The starting design is a nanobody that rests its three binding loops, CDR1 to CDR3, against a putative integron gene cassette protein from bacteria. All structures and binding outcomes here are computed predictions, and none is measured in an assay.

Target: MPAVSVQITRYVDDHFPGFVECVIVDALGATHTFVEKVPVVSAESLSAASTYPCSGEIECEICREWQDAEGLAFSNVRIESPWGVESTSGEAEFTVSSSQLRHAGPCV

Starting binder: QVQLQESGGGLVQAGGSLRLSCAASGSILSIYAMGWYRQAPGKEREFVAGIDFRGNTRYADSVKGRFTISRDNDTVYLQMNSLKPEDTAVYYCAADEASSRSYSDDYEYWGQGTQVTVSS

The binder's Ala33, Phe47, Asp52 and Arg58 surround Phe16 in a target loop. Binder Arg58 and Asp96 form salt bridges with target Asp14 and Lys37 respectively, while binder Phe53 and Ala98 lie against target Trp83. Each variant makes replacements in the binder, starting from the best design so far.

## Positions 32, 54 and 56

Q: Tyr32 touches target Lys37 and Val40, Arg54 hydrogen-bonds to the target backbone at Pro39 and Ser42, and Asn56 makes little contact. How do Tyr32 to Phe, Arg54 to Asp and Asn56 to Lys rate?

A: Very harmful to predicted binding. No reliable pose emerges, perhaps because aspartate cannot donate arginine's hydrogen bonds.

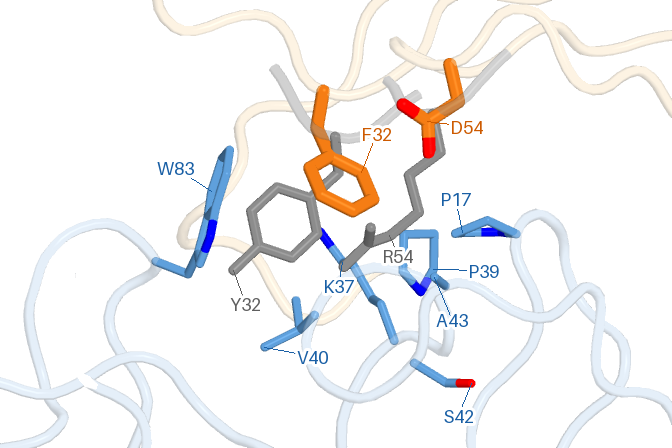
Tyr32 to Phe and Arg54 to Asp near target Lys37 and Pro39, with old side chains gray, new ones orange and target residues blue. Only one of the repeated predictions is pictured each time, with dashes for its possible hydrogen bonds; the text follows the consensus of the predictions, so the two can differ.

## Positions 34, 50 and 53

Q: Met34 and Gly50 graze target Phe16, while Phe53 lies against target Pro39 and Trp83. Do Met34 to Ser, Gly50 to Leu and Phe53 to Trp improve binding?

A: No, a regression is predicted. Added bulk may crowd CDR2, but the pose is too uncertain to tell.

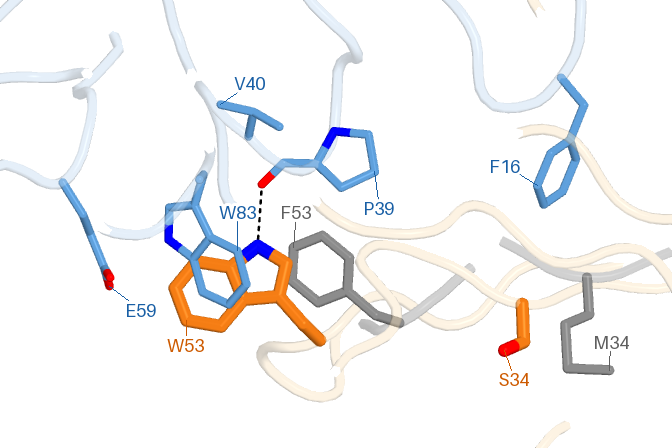
Phe53 to Trp and Met34 to Ser, with target Phe16, Pro39 and Trp83.

## Positions 32, 54 and 107

Q: Tyr32 and Arg54 meet the target around its short helix, and Tyr107 hydrogen-bonds to target Phe16's backbone. How do Tyr32 to Trp, Arg54 to Lys and Tyr107 to Gln affect the favorability of binding?

A: It drops sharply in the prediction, with no dependable pose. Keeping a positive charge at 54 is not enough in this combination.

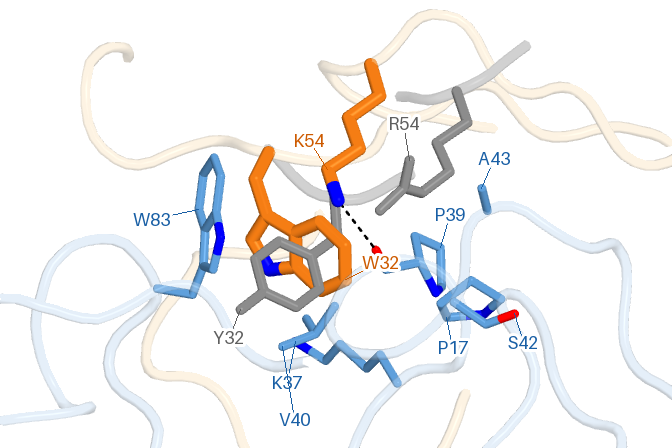
Tyr32 to Trp and Arg54 to Lys, with target Lys37, Pro39 and Ser42.

## Positions 50, 57 and 104

Q: Gly50 and Thr57 brush target Phe16, and Ser104 brushes target His15. How would you rate Gly50 to Leu, Thr57 to Ile and Ser104 to Leu?

A: Harmful, the prediction suggests. The binder's placement becomes uncertain, so light contact may not mean room for larger hydrophobic groups.

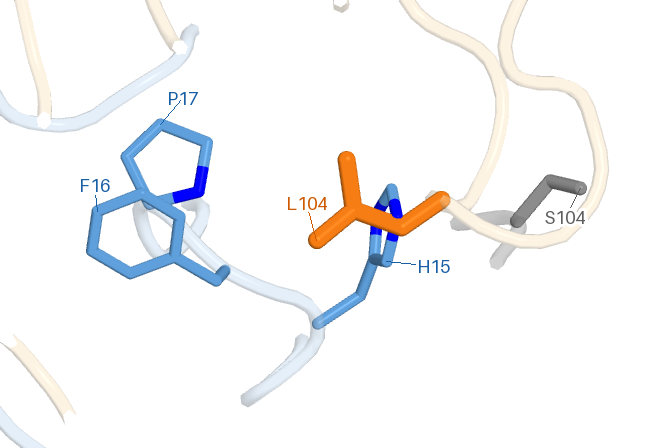
Ser104 to Leu, laid onto the earlier pose beside target His15 and Phe16.

## Positions 51, 52 and 58

Q: Ile51 grazes target Phe16, Asp52 touches target Phe16 and Pro39, and Arg58 bonds to target Tyr11 and Asp14. Are Ile51 to Trp, Asp52 to Leu and Arg58 to Met an improvement?

A: No, predicted binding is far worse, without a trustworthy pose. Methionine cannot supply arginine's salt bridge, which may contribute.

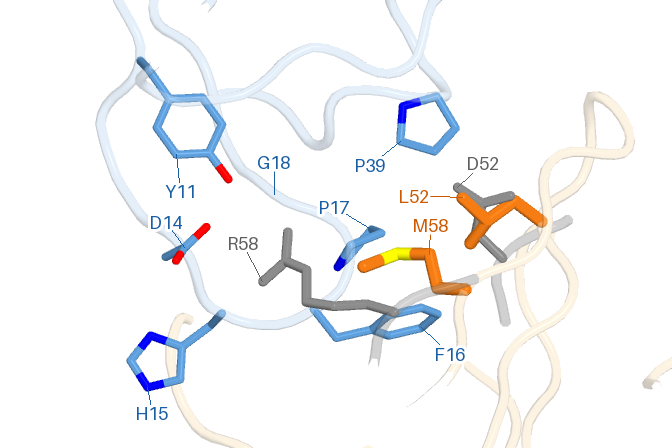
Arg58 to Met and Asp52 to Leu, with target Tyr11, Asp14 and Phe16.

## Positions 54, 98 and 105

Q: Arg54 bonds to target Pro39 and Ser42, Ala98 touches target Trp83, and Asp105 skims target His15. What do Arg54 to Tyr, Ala98 to Met and Asp105 to Gly do to favorability?

A: Computed favorability rises, and all three are carried forward. Tyr54 keeps the backbone bond to target Pro39, and Met98 spans target Pro39, Val40 and Trp83. Binder Asn56 gains a bond to target Ala43, while binder Phe53 loses its packing. Flexible methionine plausibly suits this hydrophobic patch, though its share is not isolated.

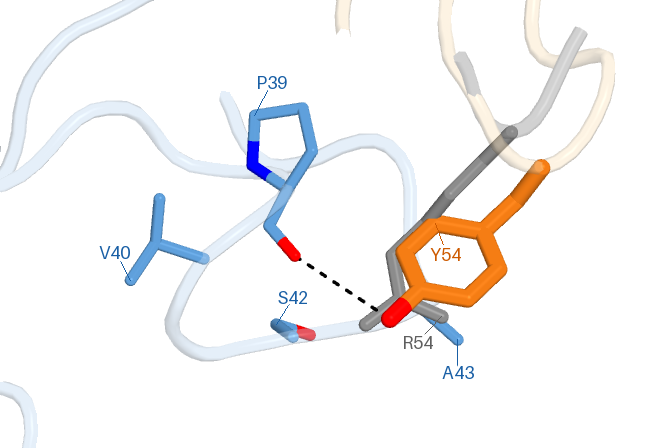
Arg54 to Tyr, with target Pro39, Ser42 and Ala43.

## Positions 98, 99 and 107

Q: Met98 covers that patch, Ser99 grazes target Lys37 and Trp83, and Tyr107 bonds to target Phe16. How do Met98 to Asp, Ser99 to Trp and Tyr107 to Met rate?

A: Neutral in the prediction, so they are not kept. Asp98 touches only target Trp83, and Met107 packs without a hydrogen bond. New bonds from Trp99's backbone to target Trp83 and from binder Tyr103 to target Asp13 may compensate.

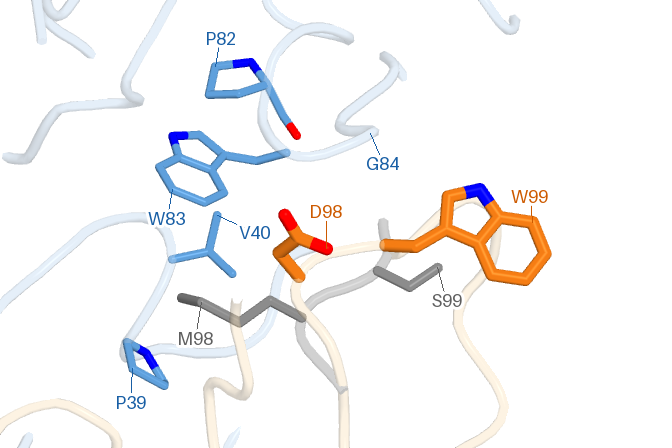
Met98 to Asp and Ser99 to Trp, with target Val40, Trp83 and Gly84.

## Positions 51, 52 and 54

Q: Ile51 skims target Phe16, Asp52 touches target Pro39, and Tyr54 bonds to that proline's backbone. Do Ile51 to Asp, Asp52 to Asn and Tyr54 to Phe improve binding?

A: No, a large regression is predicted, and the pose is unreliable. Phenylalanine lacks tyrosine's bonding hydroxyl, and a charge at the usually inward-facing position 51 could unsettle CDR2.

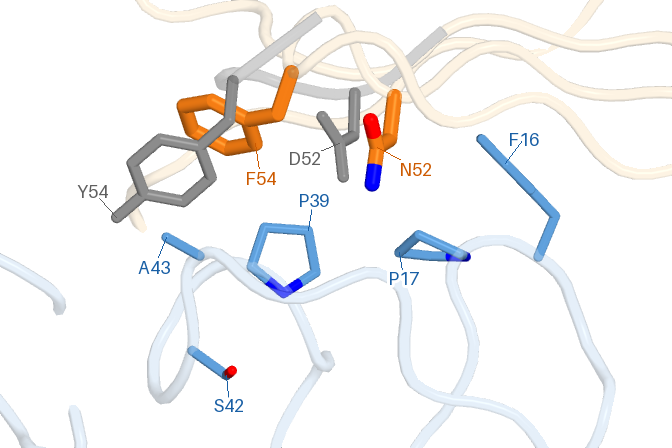
Tyr54 to Phe and Asp52 to Asn, with target Phe16, Pro39 and Ala43.

## Position 105

Q: Gly105 in CDR3 has no lasting target contact. How does Gly105 to Ser affect favorability?

A: It is essentially unaffected in the prediction, and glycine stays. Serine touches target His15, apparently to little benefit.

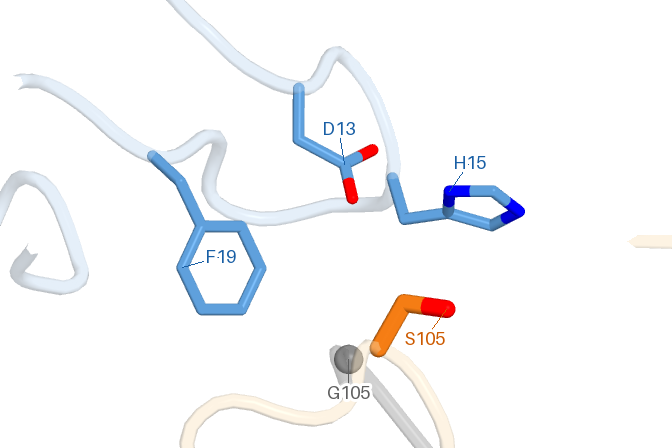
Gly105 to Ser, with target Asp13, His15 and Phe19.

## Positions 56, 101 and 102

Q: Asn56 bonds to target Ala43's backbone, Arg101 pairs with target Glu86, and Ser102 grazes target Lys37. How would you rate Asn56 to Pro, Arg101 to Phe and Ser102 to Thr?

A: Severely harmful as modelled, with no settled pose. Proline cannot donate that hydrogen bond and phenylalanine cannot form a salt bridge, so either may be responsible.

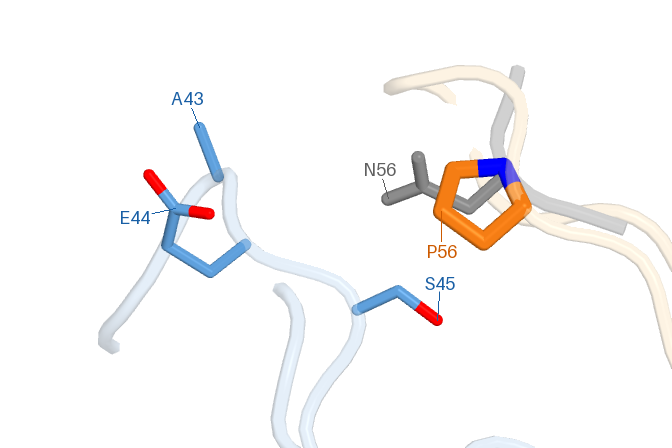
Asn56 to Pro, with target Ala43, Glu44 and Ser45.

## Positions 32, 97 and 103

Q: Tyr32 now touches target Pro39, Glu97's backbone bonds to target Lys37, and Tyr103 touches target Phe19. Are Tyr32 to Asp, Glu97 to Asp and Tyr103 to Arg an improvement?

A: Yes, a predicted improvement, and all are kept. Asp32 forms a salt bridge with target Lys37, and Arg103 with target Asp13. Asp97 retains the backbone bond, and binder Arg101 pairs with target Glu36. Better charge matching probably outweighs the loss of binder Tyr54's hydrogen bond.

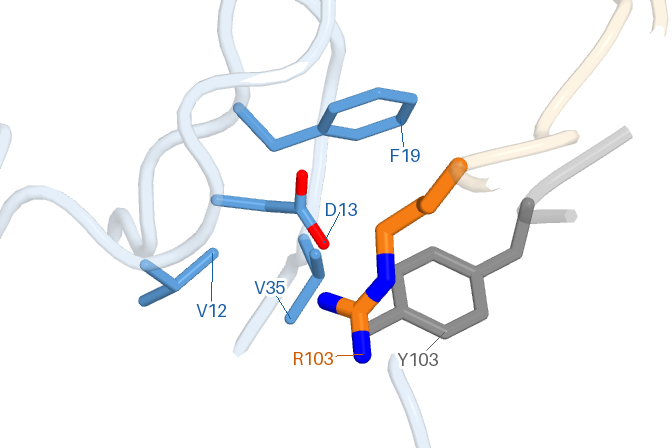
Tyr103 to Arg near target Asp13 and Phe19, with the old binder laid onto the new pose.

## Positions 28, 100 and 107

Q: Ile28 has no stable contact, Ser100's backbone bonds to target Lys37, and Tyr107 bonds to target Phe16. How does favorability respond to Ile28 to Thr, Ser100 to Asn and Tyr107 to Met?

A: It rises in the prediction, making this the best design so far. Met107 rests on target Phe16, Asn100 only grazes target Lys37, and Thr28 stays unengaged. Binder Arg103 gains packing on target Val35 but loses its salt bridge. These contacts do not readily explain the gain.

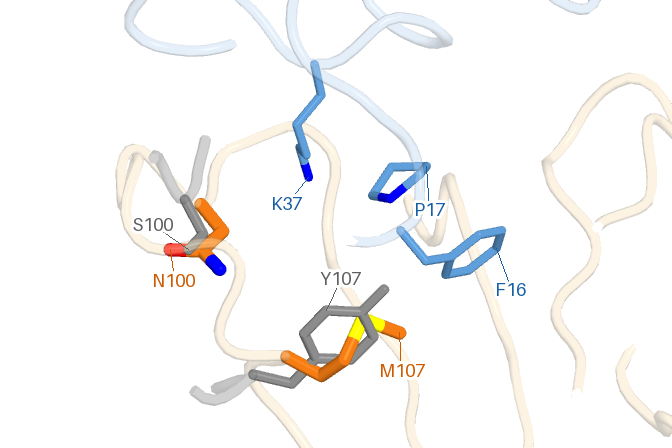
Tyr107 to Met and Ser100 to Asn, with target Phe16, Pro17 and Lys37.

## Positions 29, 99 and 104

Q: Leu29 lacks lasting contact, Ser99 touches target Trp83, and Ser104 brushes target His15. How do Leu29 to Phe, Ser99 to Phe and Ser104 to Gly rate?

A: Neutral as computed, and none is kept. Both new rings reach target Trp83, so more packing there need not bring a net gain.

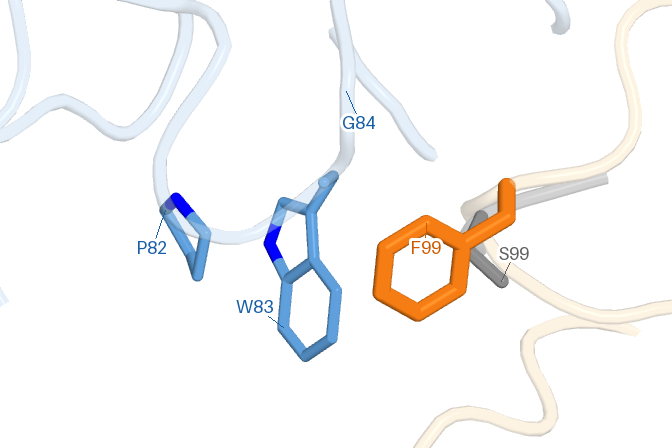
Ser99 to Phe, with target Pro82, Trp83 and Gly84.

## Position 58

Q: Arg58 holds target Asp14 by a salt bridge and a backbone hydrogen bond, and lies against target Phe16. Does Arg58 to Glu improve binding?

A: No, predicted binding weakens. Glutamate keeps the packing but loses both polar links. This lone replacement suggests that the target's acidic loop prefers a positive partner.

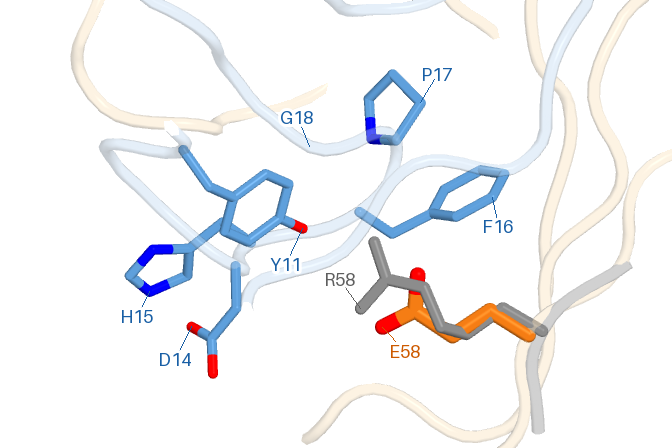
Arg58 to Glu, with target Tyr11, Asp14 and Phe16.

## Positions 58, 99 and 104

Q: Arg58 pairs with target Asp14, while Ser99 and Ser104 sit by target Trp83 and His15 respectively. How do Arg58 to Glu, Ser99 to Phe and Ser104 to Gly affect favorability?

A: Computed favorability falls. Phe99 covers target Pro82 through Gly84, and Gly104's backbone bonds to target Asp13, but these gains apparently cannot offset losing the hold on target Asp14.

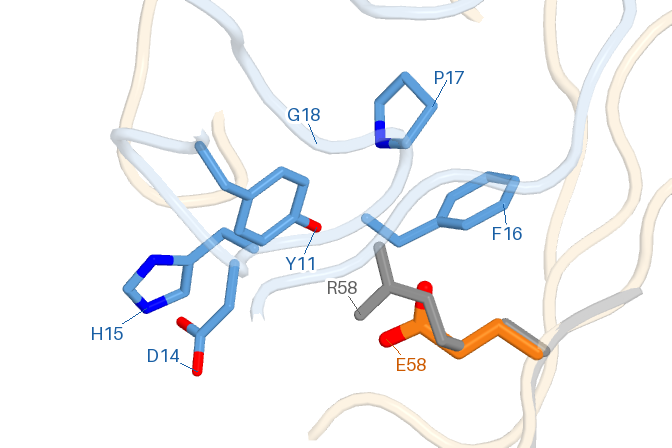
Arg58 to Glu, with target Asp14, Phe16 and Pro17.

## Position 53

Q: Phe53 in CDR2 no longer makes steady target contact. How would you rate Phe53 to Lys?

A: Beneficial to predicted binding, and it is kept. Lysine merely skims target Pro39, so direct contacts explain little. A positive charge may suit this generally acidic target better than an unused hydrophobic ring.

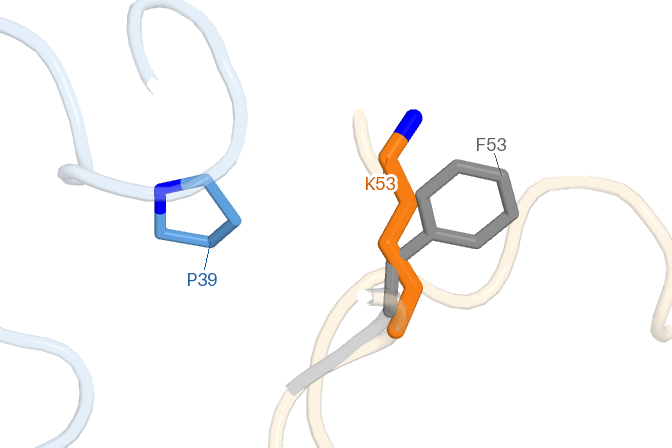
Phe53 to Lys, with target Pro39.

## Positions 54, 58 and 99

Q: Tyr54 covers target Pro39, Ser42 and Ala43, Arg58 bonds to target Tyr11, Asp14 and Pro17, and Ser99 touches target Trp83. Do Tyr54 to Leu, Arg58 to Ser and Ser99 to Asn improve binding?

A: No, a steep regression is predicted. Asn99 still meets target Trp83, but Leu54 reaches only target Ala43, and Ser58 only target Phe16. The shorter side chains probably loosen CDR2's grip.

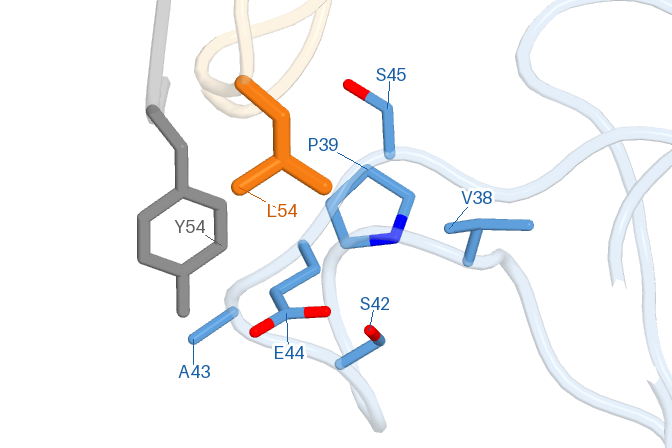
Tyr54 to Leu, with target Pro39, Ser42 and Ala43.

## Positions 32, 50 and 56

Q: Asp32 pairs with target Lys37, Gly50 grazes target Phe16, and Asn56 bonds to target Ala43. What do Asp32 to Gln, Gly50 to Trp and Asn56 to Trp do to favorability?

A: It falls greatly in the prediction. Both tryptophans find packing, but neutral Gln32 forms no salt bridge, and binder Arg58 releases target Asp14. The lost charge pairs likely outweigh the added surface.

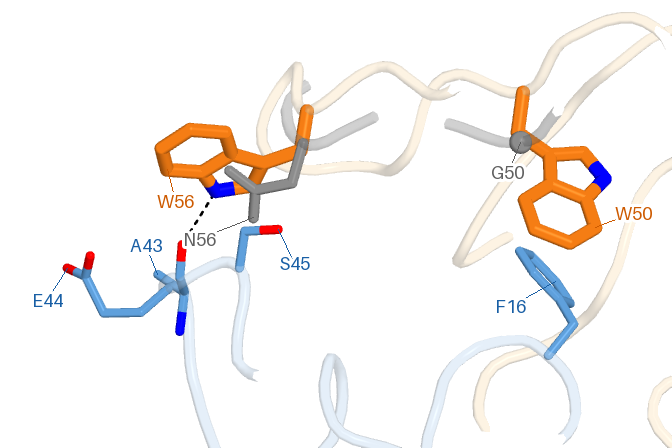
Asn56 to Trp and Gly50 to Trp, with target Phe16, Glu44 and Ser45.

## Positions 96, 105 and 107

Q: Asp96 pairs with target Lys37, Gly105 skims target His15, Phe16 and Phe19, and Met107 rests on target Phe16. How do Asp96 to Glu, Gly105 to Asp and Met107 to Asp rate?

A: Very harmful to modelled binding. Glu96 keeps the salt bridge, but neither new aspartate holds a contact, and binder Met98 leaves target Val40. Carboxylates probably suit this aromatic, acid-flanked surface poorly.

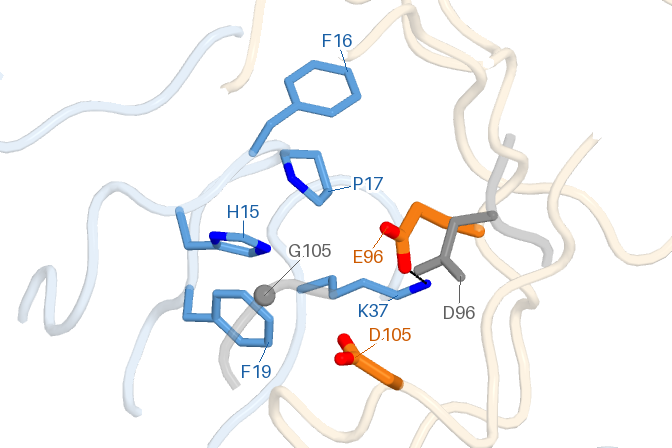
Asp96 to Glu and Gly105 to Asp, with target His15, Phe16 and Lys37.

## What the predictions favor

The overall best design is the one completed by Phe53 to Lys, and it is predicted to bind far better than the start. It also carries Thr28, Asp32, Tyr54, Asp97, Met98, Asn100, Arg103, Gly105 and Met107.

Final binder: QVQLQESGGGLVQAGGSLRLSCAASGSTLSIDAMGWYRQAPGKEREFVAGIDKYGNTRYADSVKGRFTISRDNDTVYLQMNSLKPEDTAVYYCAADDMSNRSRSGDMEYWGQGTQVTVSS

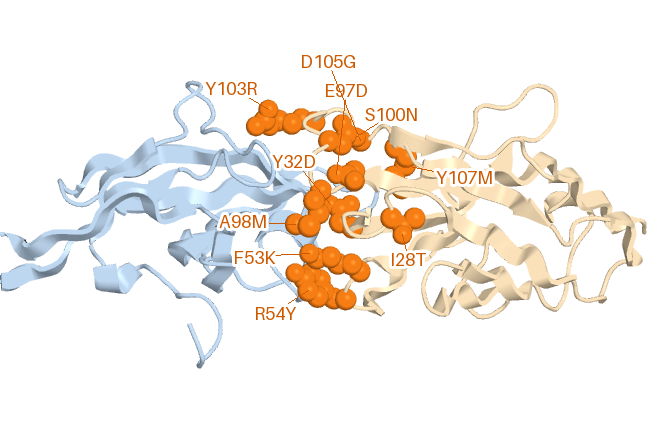
The final complex, with the target pale blue, the binder pale orange and side chains that differ from the start as orange spheres.

The predictions favor matched charges around hydrophobic contacts. The clearest case is binder Arg58 facing target Asp14, and a lone replacement also supports lysine over phenylalanine at binder position 53. With less direct evidence, they favor binder aspartates at 32 and 96 for target Lys37, and arginine at 101 for target Glu36.

Target Phe16 is enclosed by the binder's nonpolar Ala33, Phe47 and Met107, while target Val40 and Trp83 take the flexible Met98. The binder's broad Tyr54 ring covers target Pro39, Ser42 and Ala43, and its Asn56 supplies a hydrogen bond to the target backbone.

The predictions discourage giving up binder Arg58. From combined replacements only, they also warn against bulk at binder position 50, disturbing positions 51 and 52, and acids at 105 and 107. Extra aromatic packing around target Trp83 brings no predicted net gain in the variants that add it.